# Question by question: redesigning a minibinder for a bacterial PurE domain-containing protein

The target is a PurE domain-containing protein from Bacteria, and the binder is a 66-residue minibinder.

Target sequence: MDIHELLLKVKNNEIDLSEAEKTLKKLPYEDLGFAKLDHHRMLRSGFGEVVYCSGKSTEHLVKIFQSFNEKNINIMGTRASKEQYEAINALMPEAEYDEMSRIVKIMRNVPEQTGLIAVCTGGTSDIAVAEEAAQTAEFFGSRVMRVYDVGVAGIHRLLSKIEDINKANCIVAVAGMEGALPGVIAGMSHKPVIAVPTSIGYGANFNGLSSLLTMLNSCAEGIAVVNIDNGFGAGYMSTQINRLAVQ

Starting binder sequence: DEERKERLLAAIDAYVEEAEALPGDPDFTEEDLALNLAAFAELAEGNEEIEERLKEVEERLYAARQ

The two are predicted to dock like this:
Amino acid sequence: MDIHELLLKVKNNEIDLSEAEKTLKKLPYEDLGFAKLDHHRMLRSGFGEVVYCSGKSTEHLVKIFQSFNEKNINIMGTRASKEQYEAINALMPEAEYDEMSRIVKIMRNVPEQTGLIAVCTGGTSDIAVAEEAAQTAEFFGSRVMRVYDVGVAGIHRLLSKIEDINKANCIVAVAGMEGALPGVIAGMSHKPVIAVPTSIGYGANFNGLSSLLTMLNSCAEGIAVVNIDNGFGAGYMSTQINRLAVQ
Amino acid sequence: DEERKERLLAAIDAYVEEAEALPGDPDFTEEDLALNLAAFAELAEGNEEIEERLKEVEERLYAARQ
């Protein structure tokens, strides 16, 4: 019996607290150490499996998808090429692909969307990375509010929506140019901010290094920065935060 | 309260740093700048320290665009 199942039984009055306490005390110390690993699995196991598609041959990727599809669960592939999608779709026609975010999905059930995550971009060139974050968060059951194209020229659009943005439990800020957007958001909100530097940009962006350095140097308290272009990581982490807030 | 004021000042400063670096961007017009500053001023809710900062920022950003 896992810990989540045990807690549900207590909540539903199927066992009393004394029985639950006895069960928890039987867990060895190493199992408590593994609870962190089991927590990461449980975070995903109720929602499906995730596959990193980049660099895999179409043949190998199809076998992975077929293996997961036999379990009759949701499957999300990240960084998928159109060619990889077409190979998957040929054998699993229920597969859906969003070329912008490079996400391929097979959805057996649509999870109930809970809480709220806001996903913001500075410019329109950042939307691809932002959609990766948003769709990842949605795959794991988070409700997402999209606030796109609110960079330096359009910051008034961000500010006009700040009351709605502050209803979110976590804010994802995606920016390729200089990276001030997370700092502005952190000044306007007490909610956690996950900053995603992007490699897309003009001038001396150096494949996202300039944006990354700007975000790191402008860190207000409450900002965490993920790797360049890592929309998946931001969607995953923002979901972890959102789930803590709604429990 | 004082924490909210300090956070808004920090947000204004973060905006200024980026906006000051982009005076040649054809997609960042003087109308956009005026709208952005007006939006910050509305959030100031009459706080004199924030309004003084915005006045200084306005002069600085318009000077950078010349």
């Amino acid at each position: 019996m896992d810990i989540h199942e045990l807690l549900l039984k207590v909540k539903n009055n199927e066992i009393d607290l004394s029985e639950a306490e006895k069960t928890l005390k039987k867990l060895p110390y190493e199992d408590l150490g593994f609870a962190k690993l089991d927590h990461h699995r449980m975070l995903r196991s109720g929602f499906g499996e995730v596959v990193y598609c980049s660099g895999k041959s179409t043949e190998h990727l199809v076998k992975i998808f077929q293996s997961f599809n036999e379990k009759n669960i949701n499957i999300m592939g990240t960084r998928a090429s159109k060619e990889q999608y077409e190979a998957i779709n040929a054998l699993m026609p229920e597969a859906e692909y969003d070329e912008m975010s490079r996400i391929v999905k097979i959805m057996r059930n649509v999870p109930e969307q809970t809480g709220l995550i806001a996903v913001c971009t500075g410019g329109t060139s950042d939307i691809a990375v932002a959609e990766e974050a948003a769709q990842t968060a949605e795959f794991f059951g988070s409700r997402v509010m999209r606030v796109y194209d609110v960079g330096v020229a359009g910051i008034h659009r961000l500010l006009s929506k700040i009351e709605d943005i502050n209803k979110a439990n976590c804010i994802v800020a995606v920016a390729g140019m200089e990276g001030a957007l997370p700092g502005v958001i952190a000044g306007m909100s007490h909610k956690p901010v996950i900053a995603v530097p992007t490699s897309i940009g003009y001038g001396a962006n150096f494949n996202g290094l300039s944006s990354l350095l700007t975000m790191l140097n402008s860190c207000a308290e409450g900002i965490a920065v993920v790797n360049i272009d890592n929309g998946f990581g931001a969607g995953y982490m923002s979901t972890q935060i959102n789930r803590l807030a709604v429990q | 309260d004082e924490e909210r004021k300090e956070r808004l000042l920090a947000a204004i400063d973060a905006y200024v740093e980026e906006a000051e670096a982009l005076p040649g961007d054809p997609d960042f017009t003087e109308e956009d700048l005026a709208l952005n500053l007006a939006a910050f001023a509305e959030l100031a809710e009459g706080n004199e320290e924030i309004e003084e900062r915005l006045k200084e920022v306005e002069e600085r950003l318009y000077a950078a665009r010349q």

Every structure and every outcome below is computed, not measured; whether any of these designs really binds is unknown.

1. Is the target predicted to be bound less tightly after Tyr15 to Glu, Ala19 to Trp, Leu35 to Val and Ala39 to Met? In the starting design, the first parent, Tyr15 on helix 1 hydrogen-bonds to the backbone of the target's Val152 and packs on Val152 and Ile155. Ala19 only grazes Val152. On helix 2, Leu35 packs on His156, and Ala39 on His156 and Leu159. Yes, far less tightly, by prediction, and the parent stands. The model finds no reliable placement for this variant, so its new contacts can't be read. Trading an aromatic ring for a charged side chain at 15 may contribute, but four changes arrive together.

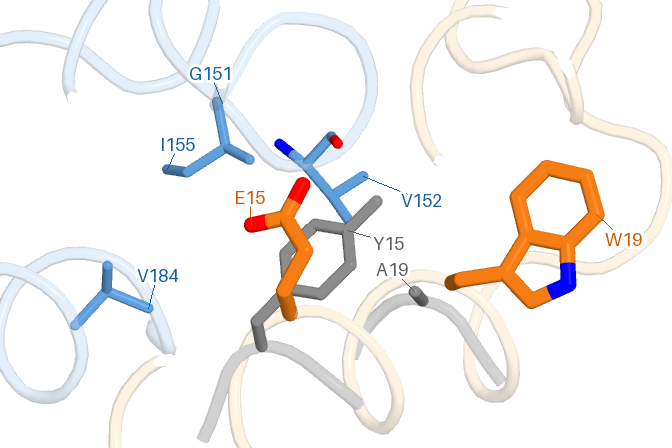
Tyr15 to Glu and Ala19 to Trp laid onto the earlier pose, with the old side chains gray, the new ones orange and the target's Gly151, Val152, Ile155 and Val184 blue. Here and below, any dashes link polar atoms that lie close in one sampled model; the text follows the consensus of the predictions, so the two can differ.

2. Is the predicted binding lower or higher after Arg7 to Tyr, Leu8 to Val, Ala14 to Phe and Leu35 to Thr? Arg7, on helix 1, hydrogen-bonds to the backbone of the target's Ala186 and Ser189 and packs on Gly187 and His190. Leu8 packs on Met188, Ala14 on Gly183 and Val184, and Leu35 on His156. Lower, and the parent is kept. Again the binder's position is too uncertain to list contacts. The size of Phe14 in a spot that held a small alanine is one possible cause among four.

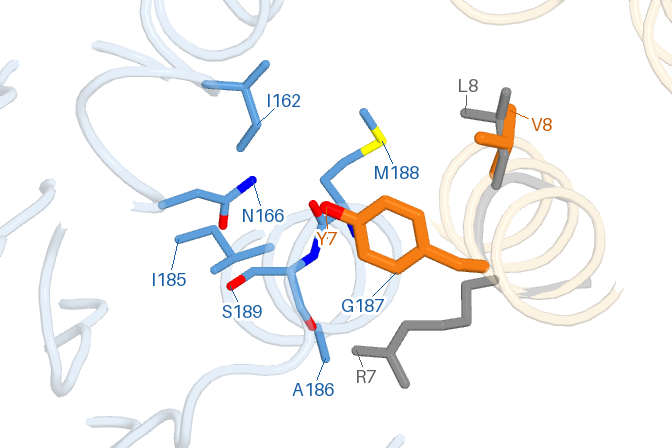
Arg7 to Tyr and Leu8 to Val laid onto the earlier pose, near target residues Ile162, Asn166 and Ile185 to Ser189.

3. Do Ala11 to Leu, Thr29 to Ser, Leu43 to Phe and Val57 to Ile weaken the modelled interaction? Ala11, on helix 1, packs on the target's Val184, Gly187 and Met188; Leu43, on helix 2, packs on Leu159 and Met188. Thr29, in a loop, and Val57, on helix 3, have no steady contact. Yes, the variant is predicted to be much weaker, and the parent remains. No dependable pose emerges. Extra bulk at 11 or 43 could be to blame, but this variant can't say which.

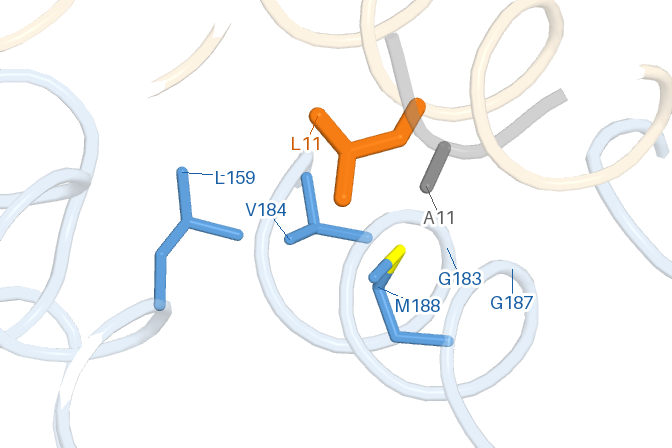
Ala11 to Leu, with target residues Leu159, Gly183, Val184, Gly187 and Met188.

4. What do Phe28 to Leu and Phe40 to Tyr do to the predicted strength of the complex? Phe28, in the loop between helices 1 and 2, packs on the target's Val152 and Ala153; Phe40, on helix 2, packs on Leu159. They weaken it, so the parent stays. Leu28 now just brushes Ala153. Tyr40 gains a hydrogen bond to the backbone of Val152 and packs on Ile155, but the whole binder shifts: Arg7 loses its bond to Ser189 and its contact with His190, and Leu8 leaves Met188. New contacts from Arg7 to Gly183, and from Tyr15 and Asn36 to Ala153, apparently don't compensate.

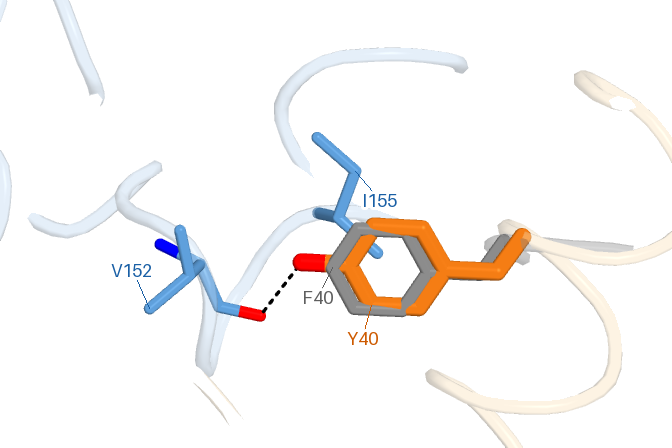
Phe40 to Tyr, with the old binder laid onto the new pose, near the target's Val152 and Ile155.

5. I'd be much obliged if you could tell me whether Ala11 to Leu with Leu43 to Arg improves the predicted affinity. As before, Ala11 packs on the target's Val184, Gly187 and Met188, and Leu43 on Leu159 and Met188. No, predicted affinity drops, and the parent is unchanged. Arg43 keeps both of its neighbors, while Leu11 keeps Val184 and Met188 but not Gly187. Arg7 loses both backbone hydrogen bonds and its packing on Gly187. A charge among greasy residues at 43 is a plausible cost, though Leu11 may share the blame.

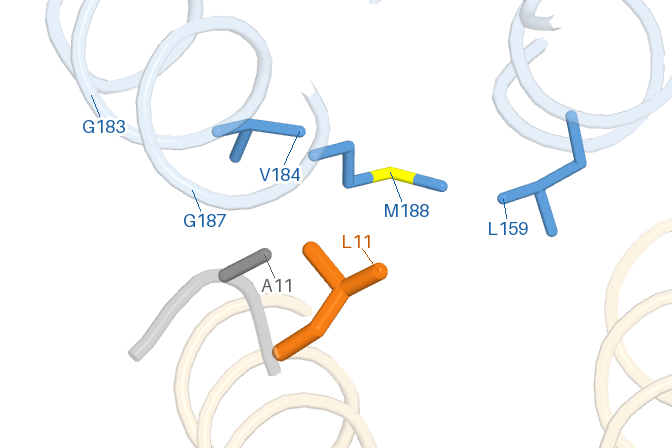
Ala11 to Leu in this second combination, with target residues Leu159, Gly183, Val184, Gly187 and Met188.

6. Do Glu18 to His and Asp32 to Met cost us anything in predicted binding? Glu18, on helix 1, packs on the target's Val152, Glu178 and Ala180 and hydrogen-bonds to the backbone of Ala180, despite sitting close to the like charge of Glu178. Asp32, on helix 2, only skims Ala153 and His156. Yes, binding is predicted to be lost, and the parent stands. His18 packs on Gly179 and Ala180 without the hydrogen bond. Met32 packs on His156 and Asn36 gains Gly154, but Tyr15 loses its bond to Val152 and Phe28 its packing there. Easing the charge clash seems not to repay the lost hydrogen bonds.

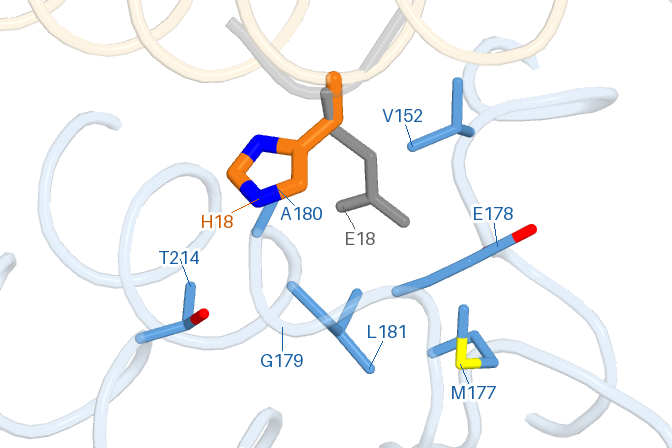
Glu18 to His, with target residues Val152, Met177 to Leu181 and Thr214.

7. Is the target predicted to be bound less tightly after Leu43 to Phe and Glu45 to Lys? Leu43 packs on the target's Leu159 and Met188; Glu45, in the loop after helix 2, has no steady contact. No, more tightly, and this variant becomes the parent, carrying both changes. Phe43 keeps the old neighbors and adds Ile162, while Lys45 still touches nothing steadily and Leu22 loses its packing on Val152. The likely gain is a larger aromatic side chain covering more greasy surface.

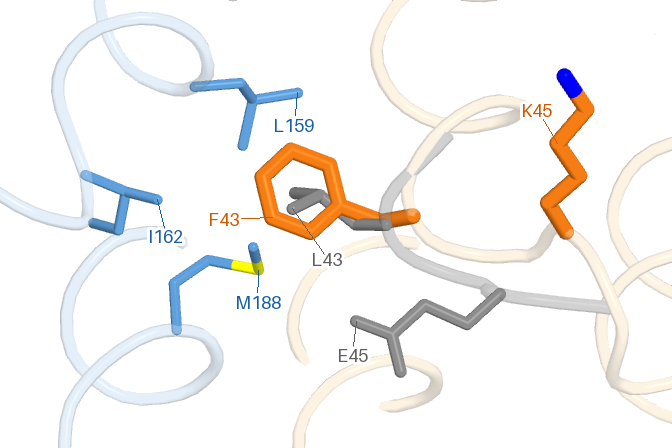
Leu43 to Phe and Glu45 to Lys, with target residues Leu159, Ile162 and Met188.

8. Is predicted binding lower or higher after Arg7 to Glu, Ala11 to Leu, Phe28 to Arg and Asn36 to Leu? Arg7, Ala11 and Phe28 hold the contacts already described. Asn36, on helix 2, hydrogen-bonds to the backbone of the target's Val152, Ala153, Ile155 and His156, bonds to the His156 side chain and packs on Ile155. Much lower, and the parent stays. The binder can't be placed with confidence. Leu36 cannot make side-chain hydrogen bonds, which may matter, but the four changes can't be separated.

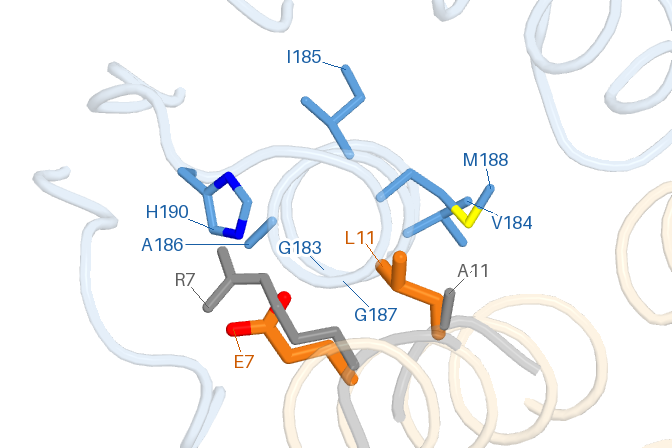
Ala11 to Leu and Arg7 to Glu laid onto the earlier pose, near target residues Gly183 to Met188 and His190.

9. Does changing Ala14 to Gly and Glu18 to Gln weaken the modelled interaction? In this parent Ala14 packs on the target's Gly183, and Glu18 has the packing and backbone hydrogen bond met earlier. Yes, it is predicted to weaken, and the parent is kept. Gly14 touches nothing steadily; Gln18 packs as Glu18 did but loses the bond to Ala180. Arg7 gains a hydrogen bond to His190 and Leu22 regains Val152, while Asp32 loses Ala153. Glycine also tends to loosen a helix, a possible part of the cost.

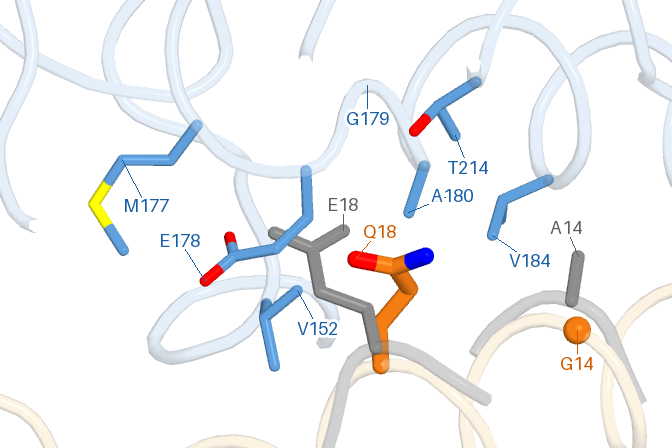
Glu18 to Gln and Ala14 to Gly, with target residues Val152, Met177 to Ala180, Val184 and Thr214.

10. What do Leu9 to Phe and Ala21 to Arg do to the predicted strength of the complex? Both residues sit on helix 1, and neither has a steady contact with the target. They strengthen it, and both changes pass into the new parent. Phe9 still touches nothing steadily, but Arg21 packs on Glu178 and hydrogen-bonds to its backbone. A positive side chain beside a negative target residue is the likely benefit, though Phe9 can't be ruled out.

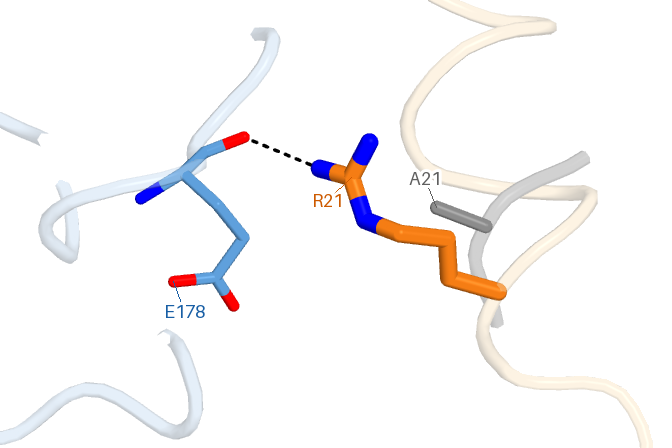
Ala21 to Arg beside the target's Glu178.

11. I'd be much obliged if you could tell me whether Arg7 to Gln with Phe28 to Tyr improves the predicted affinity. Arg7 has its two backbone hydrogen bonds and its packing on the target's Gly187 and His190; Phe28 packs on Val152 and Ala153. No, predicted affinity drops sharply, and the parent holds. Gln7 keeps only Gly187, and Tyr28 only Ala153. Tyr15 loses its bond to Val152, Asn36 its bond to the His156 side chain and Asp32 its packing on Ala153. Leu22 reaches Ala153 and Asp32 bonds to His156, but that seems poor exchange. The shorter, uncharged Gln7 probably can't replace arginine's reach.

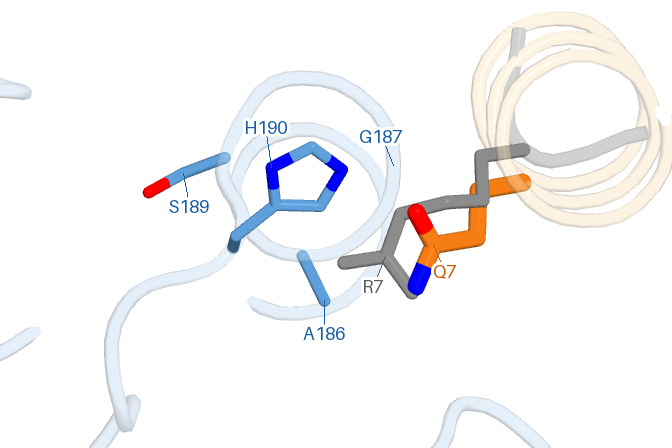
Arg7 to Gln, with target residues Ala186, Gly187, Ser189 and His190.

12. Do Leu22 to Phe, Asn36 to Gly, Ala39 to Asp and Phe40 to Lys cost us anything in predicted binding? Leu22, near the end of helix 1, packs on the target's Val152. Asn36 has its network of hydrogen bonds, Ala39 packs on His156 and Leu159, and Phe40 on Leu159. Yes, a great deal is predicted to be lost, and the parent stands. No trustworthy pose results. Glycine has no side chain to hydrogen-bond, and two charges enter a largely greasy patch; either could contribute.

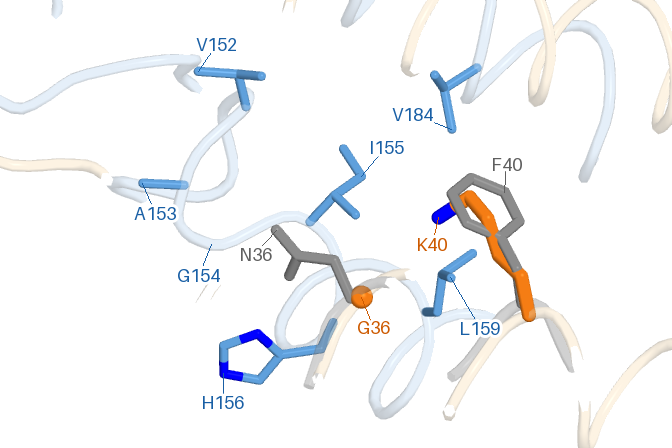
Asn36 to Gly and Phe40 to Lys laid onto the earlier pose, near target residues Val152 to His156, Leu159 and Val184.

13. Is the target predicted to be bound less tightly after Glu18 to Leu, Ala19 to Val, Arg21 to Glu and Phe40 to Leu? Glu18 packs on the target's Val152, Gly179 and Ala180 and bonds to the backbone of Ala180; Ala19 grazes Val152; Arg21 packs on Glu178 and bonds to its backbone; Phe40 packs on Leu159. Yes, far less tightly, and the parent is unchanged. Leu18 packs on Val152, Glu178 and Ala180, Val19 on Val152, and Leu40 still on Leu159, while Glu21 bonds to the backbone of Gly179. Ala14, Glu17 and Leu22 also gain contacts, but Arg7 loses its bond to Ala186, Leu8 loses Met188 and Ala11 loses Val184. A negative Glu21 near Glu178 may hurt.

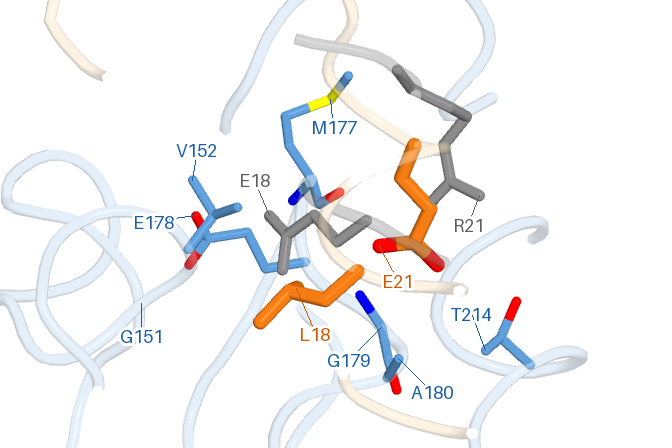
Glu18 to Leu and Arg21 to Glu, with target residues Gly151, Val152, Met177 to Ala180 and Thr214.

14. Is predicted binding lower or higher after Ala11 to Leu, Arg21 to Ala, Leu35 to Glu and Phe43 to Leu? Ala11 packs on the target's Val184, Gly187 and Met188, Arg21 on Glu178 with its backbone bond, Leu35 on His156, and Phe43 on Leu159, Ile162 and Met188. Far lower, and the parent remains. The modelled position is unreliable. The variant gives up Arg21's charge and Phe43's ring at once, so the loss can't be divided among the changes.

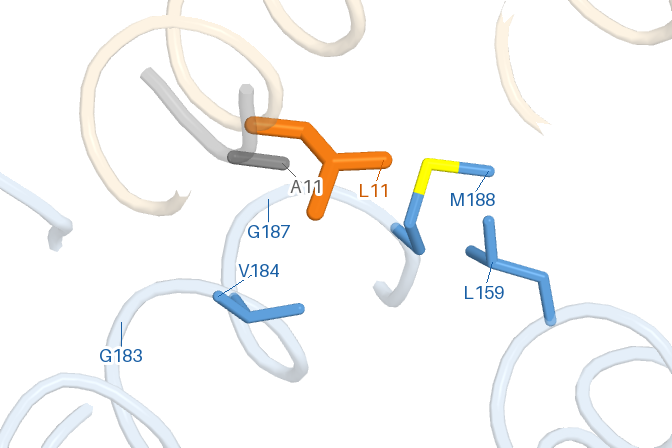
Ala11 to Leu in this combination, with target residues Leu159, Gly183, Val184, Gly187 and Met188.

15. Do Asp27 to Arg and Phe43 to Ile weaken the modelled interaction? Asp27, in the loop after helix 1, merely grazes the target's Ala153, and Phe43 packs on Leu159, Ile162 and Met188. Yes, it is predicted to weaken greatly, and the parent stays. Arg27 lightly meets Ala153 and Tyr202; Ile43 keeps Leu159 and Met188 but loses Ile162. A smaller, non-aromatic side chain at 43 fits the direction of the result, but these modest contact changes hardly explain its size.

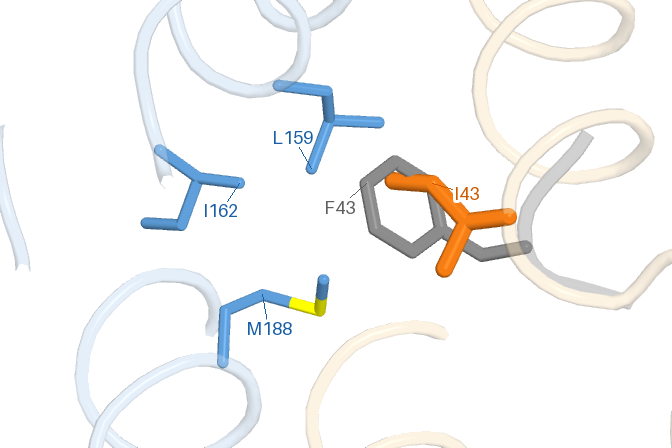
Phe43 to Ile, with target residues Leu159, Ile162 and Met188.

16. What do Glu18 to Arg, Ala19 to Gly, Asp32 to Asn and Leu35 to Phe do to the predicted strength of the complex? Glu18 packs on the target's Val152, Gly179 and Ala180, with its bond to the backbone of Ala180. Ala19 grazes Val152, Asp32 packs on Ala153, and Leu35 on His156. They weaken it severely, and the parent is retained. The binder has no settled position. Arg18 would suit Glu178 by charge, yet that evidently doesn't rescue the combination; the cause stays open.

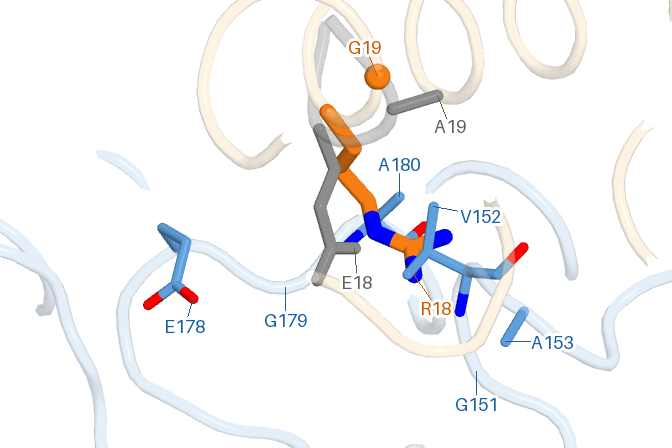
Glu18 to Arg and Ala19 to Gly laid onto the earlier pose, near target residues Gly151 to Ala153 and Glu178 to Ala180.

17. I'd be much obliged if you could tell me whether Arg21 to Ala with Asn36 to Asp improves the predicted affinity. Arg21 packs on the target's Glu178 and bonds to its backbone; Asn36 bonds to four backbone positions and to the His156 side chain. No, predicted affinity drops, and the parent stands. Ala21 has no steady contact. Asp36 keeps its bonds to Ile155 and His156 but loses those to the backbone of Val152 and Ala153, and Tyr15 loses its bond to Val152. Fewer hydrogen bonds is the simplest reading.

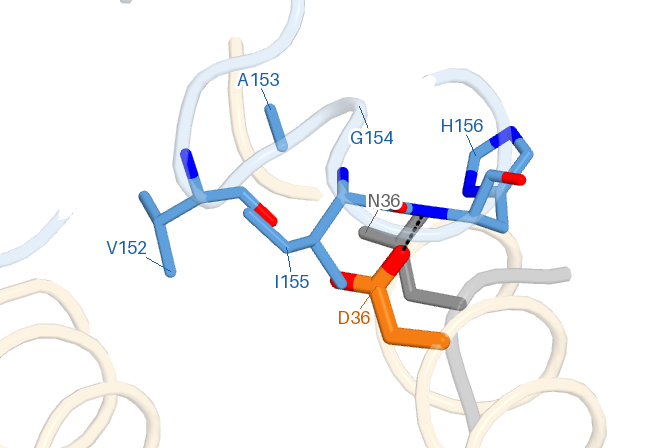
Asn36 to Asp, with target residues Val152 to His156.

18. Do Val16 to Ala, Leu22 to Asp, Pro23 to Ala and Ile50 to Leu cost us anything in predicted binding? Only Leu22 touches the target steadily, packing on Val152; Val16 is on helix 1, Pro23 in the loop after it and Ile50 on helix 3. No, binding is predicted to improve, and all four changes are carried forward. Asp22 still packs on Val152, and the other three still touch nothing steadily. The contacts don't explain the gain, and no single change can claim it.

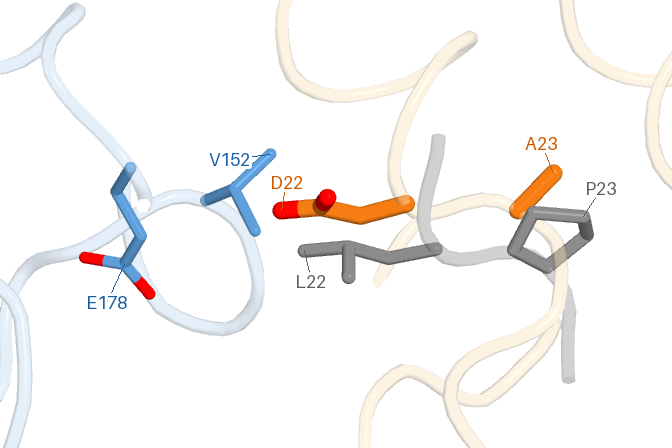
Leu22 to Asp and Pro23 to Ala, with target residues Val152 and Glu178.

This last variant is the best overall, predicted to bind far better than the start. It combines Leu9 to Phe, Val16 to Ala, Ala21 to Arg, Leu22 to Asp, Pro23 to Ala, Leu43 to Phe, Glu45 to Lys and Ile50 to Leu.

Final binder sequence: DEERKERLFAAIDAYAEEAERDAGDPDFTEEDLALNLAAFAEFAKGNEELEERLKEVEERLYAARQ

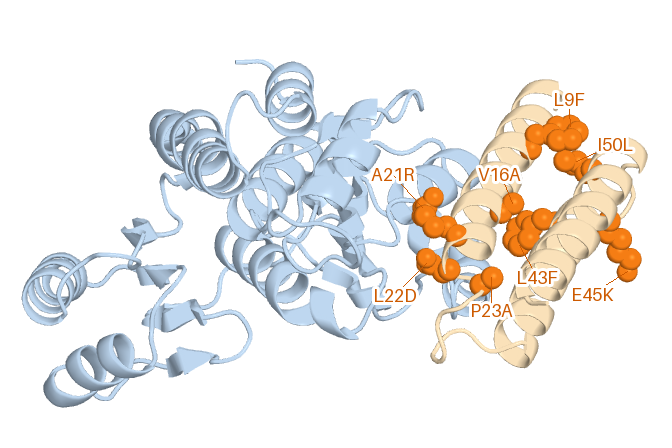
The whole final complex, with the target pale blue, the binder pale orange and the side chains that differ from the start as orange spheres.

What does this target want from a binder? The predictions favor a long, positive Arg7 bonded to the backbone of Ala186 and Ser189, and an Asn36 whose side chain bonds to the backbone from Val152 to His156. They favor aromatic residues at 15, 28, 40 and 43, with Phe43 covering Leu159, Ile162 and Met188, and Leu35 against His156. Small alanines suit 11, 14 and 39: every variant with Leu11 fares worse, though always with other changes alongside. Glu18 is best kept for its bond to Ala180, since His, Gln, Leu and Arg all appear in weaker variants. Arg21 suits Glu178; variants that replace it with Glu or Ala do worse. Position 22 tolerates Asp, for reasons the contacts leave unclear. Avoid bulk at the alanines, charge in the greasy patch around Leu159, and the loss of side chains that bond to the target's backbone. Because the changes came in groups, these are leanings, not proofs.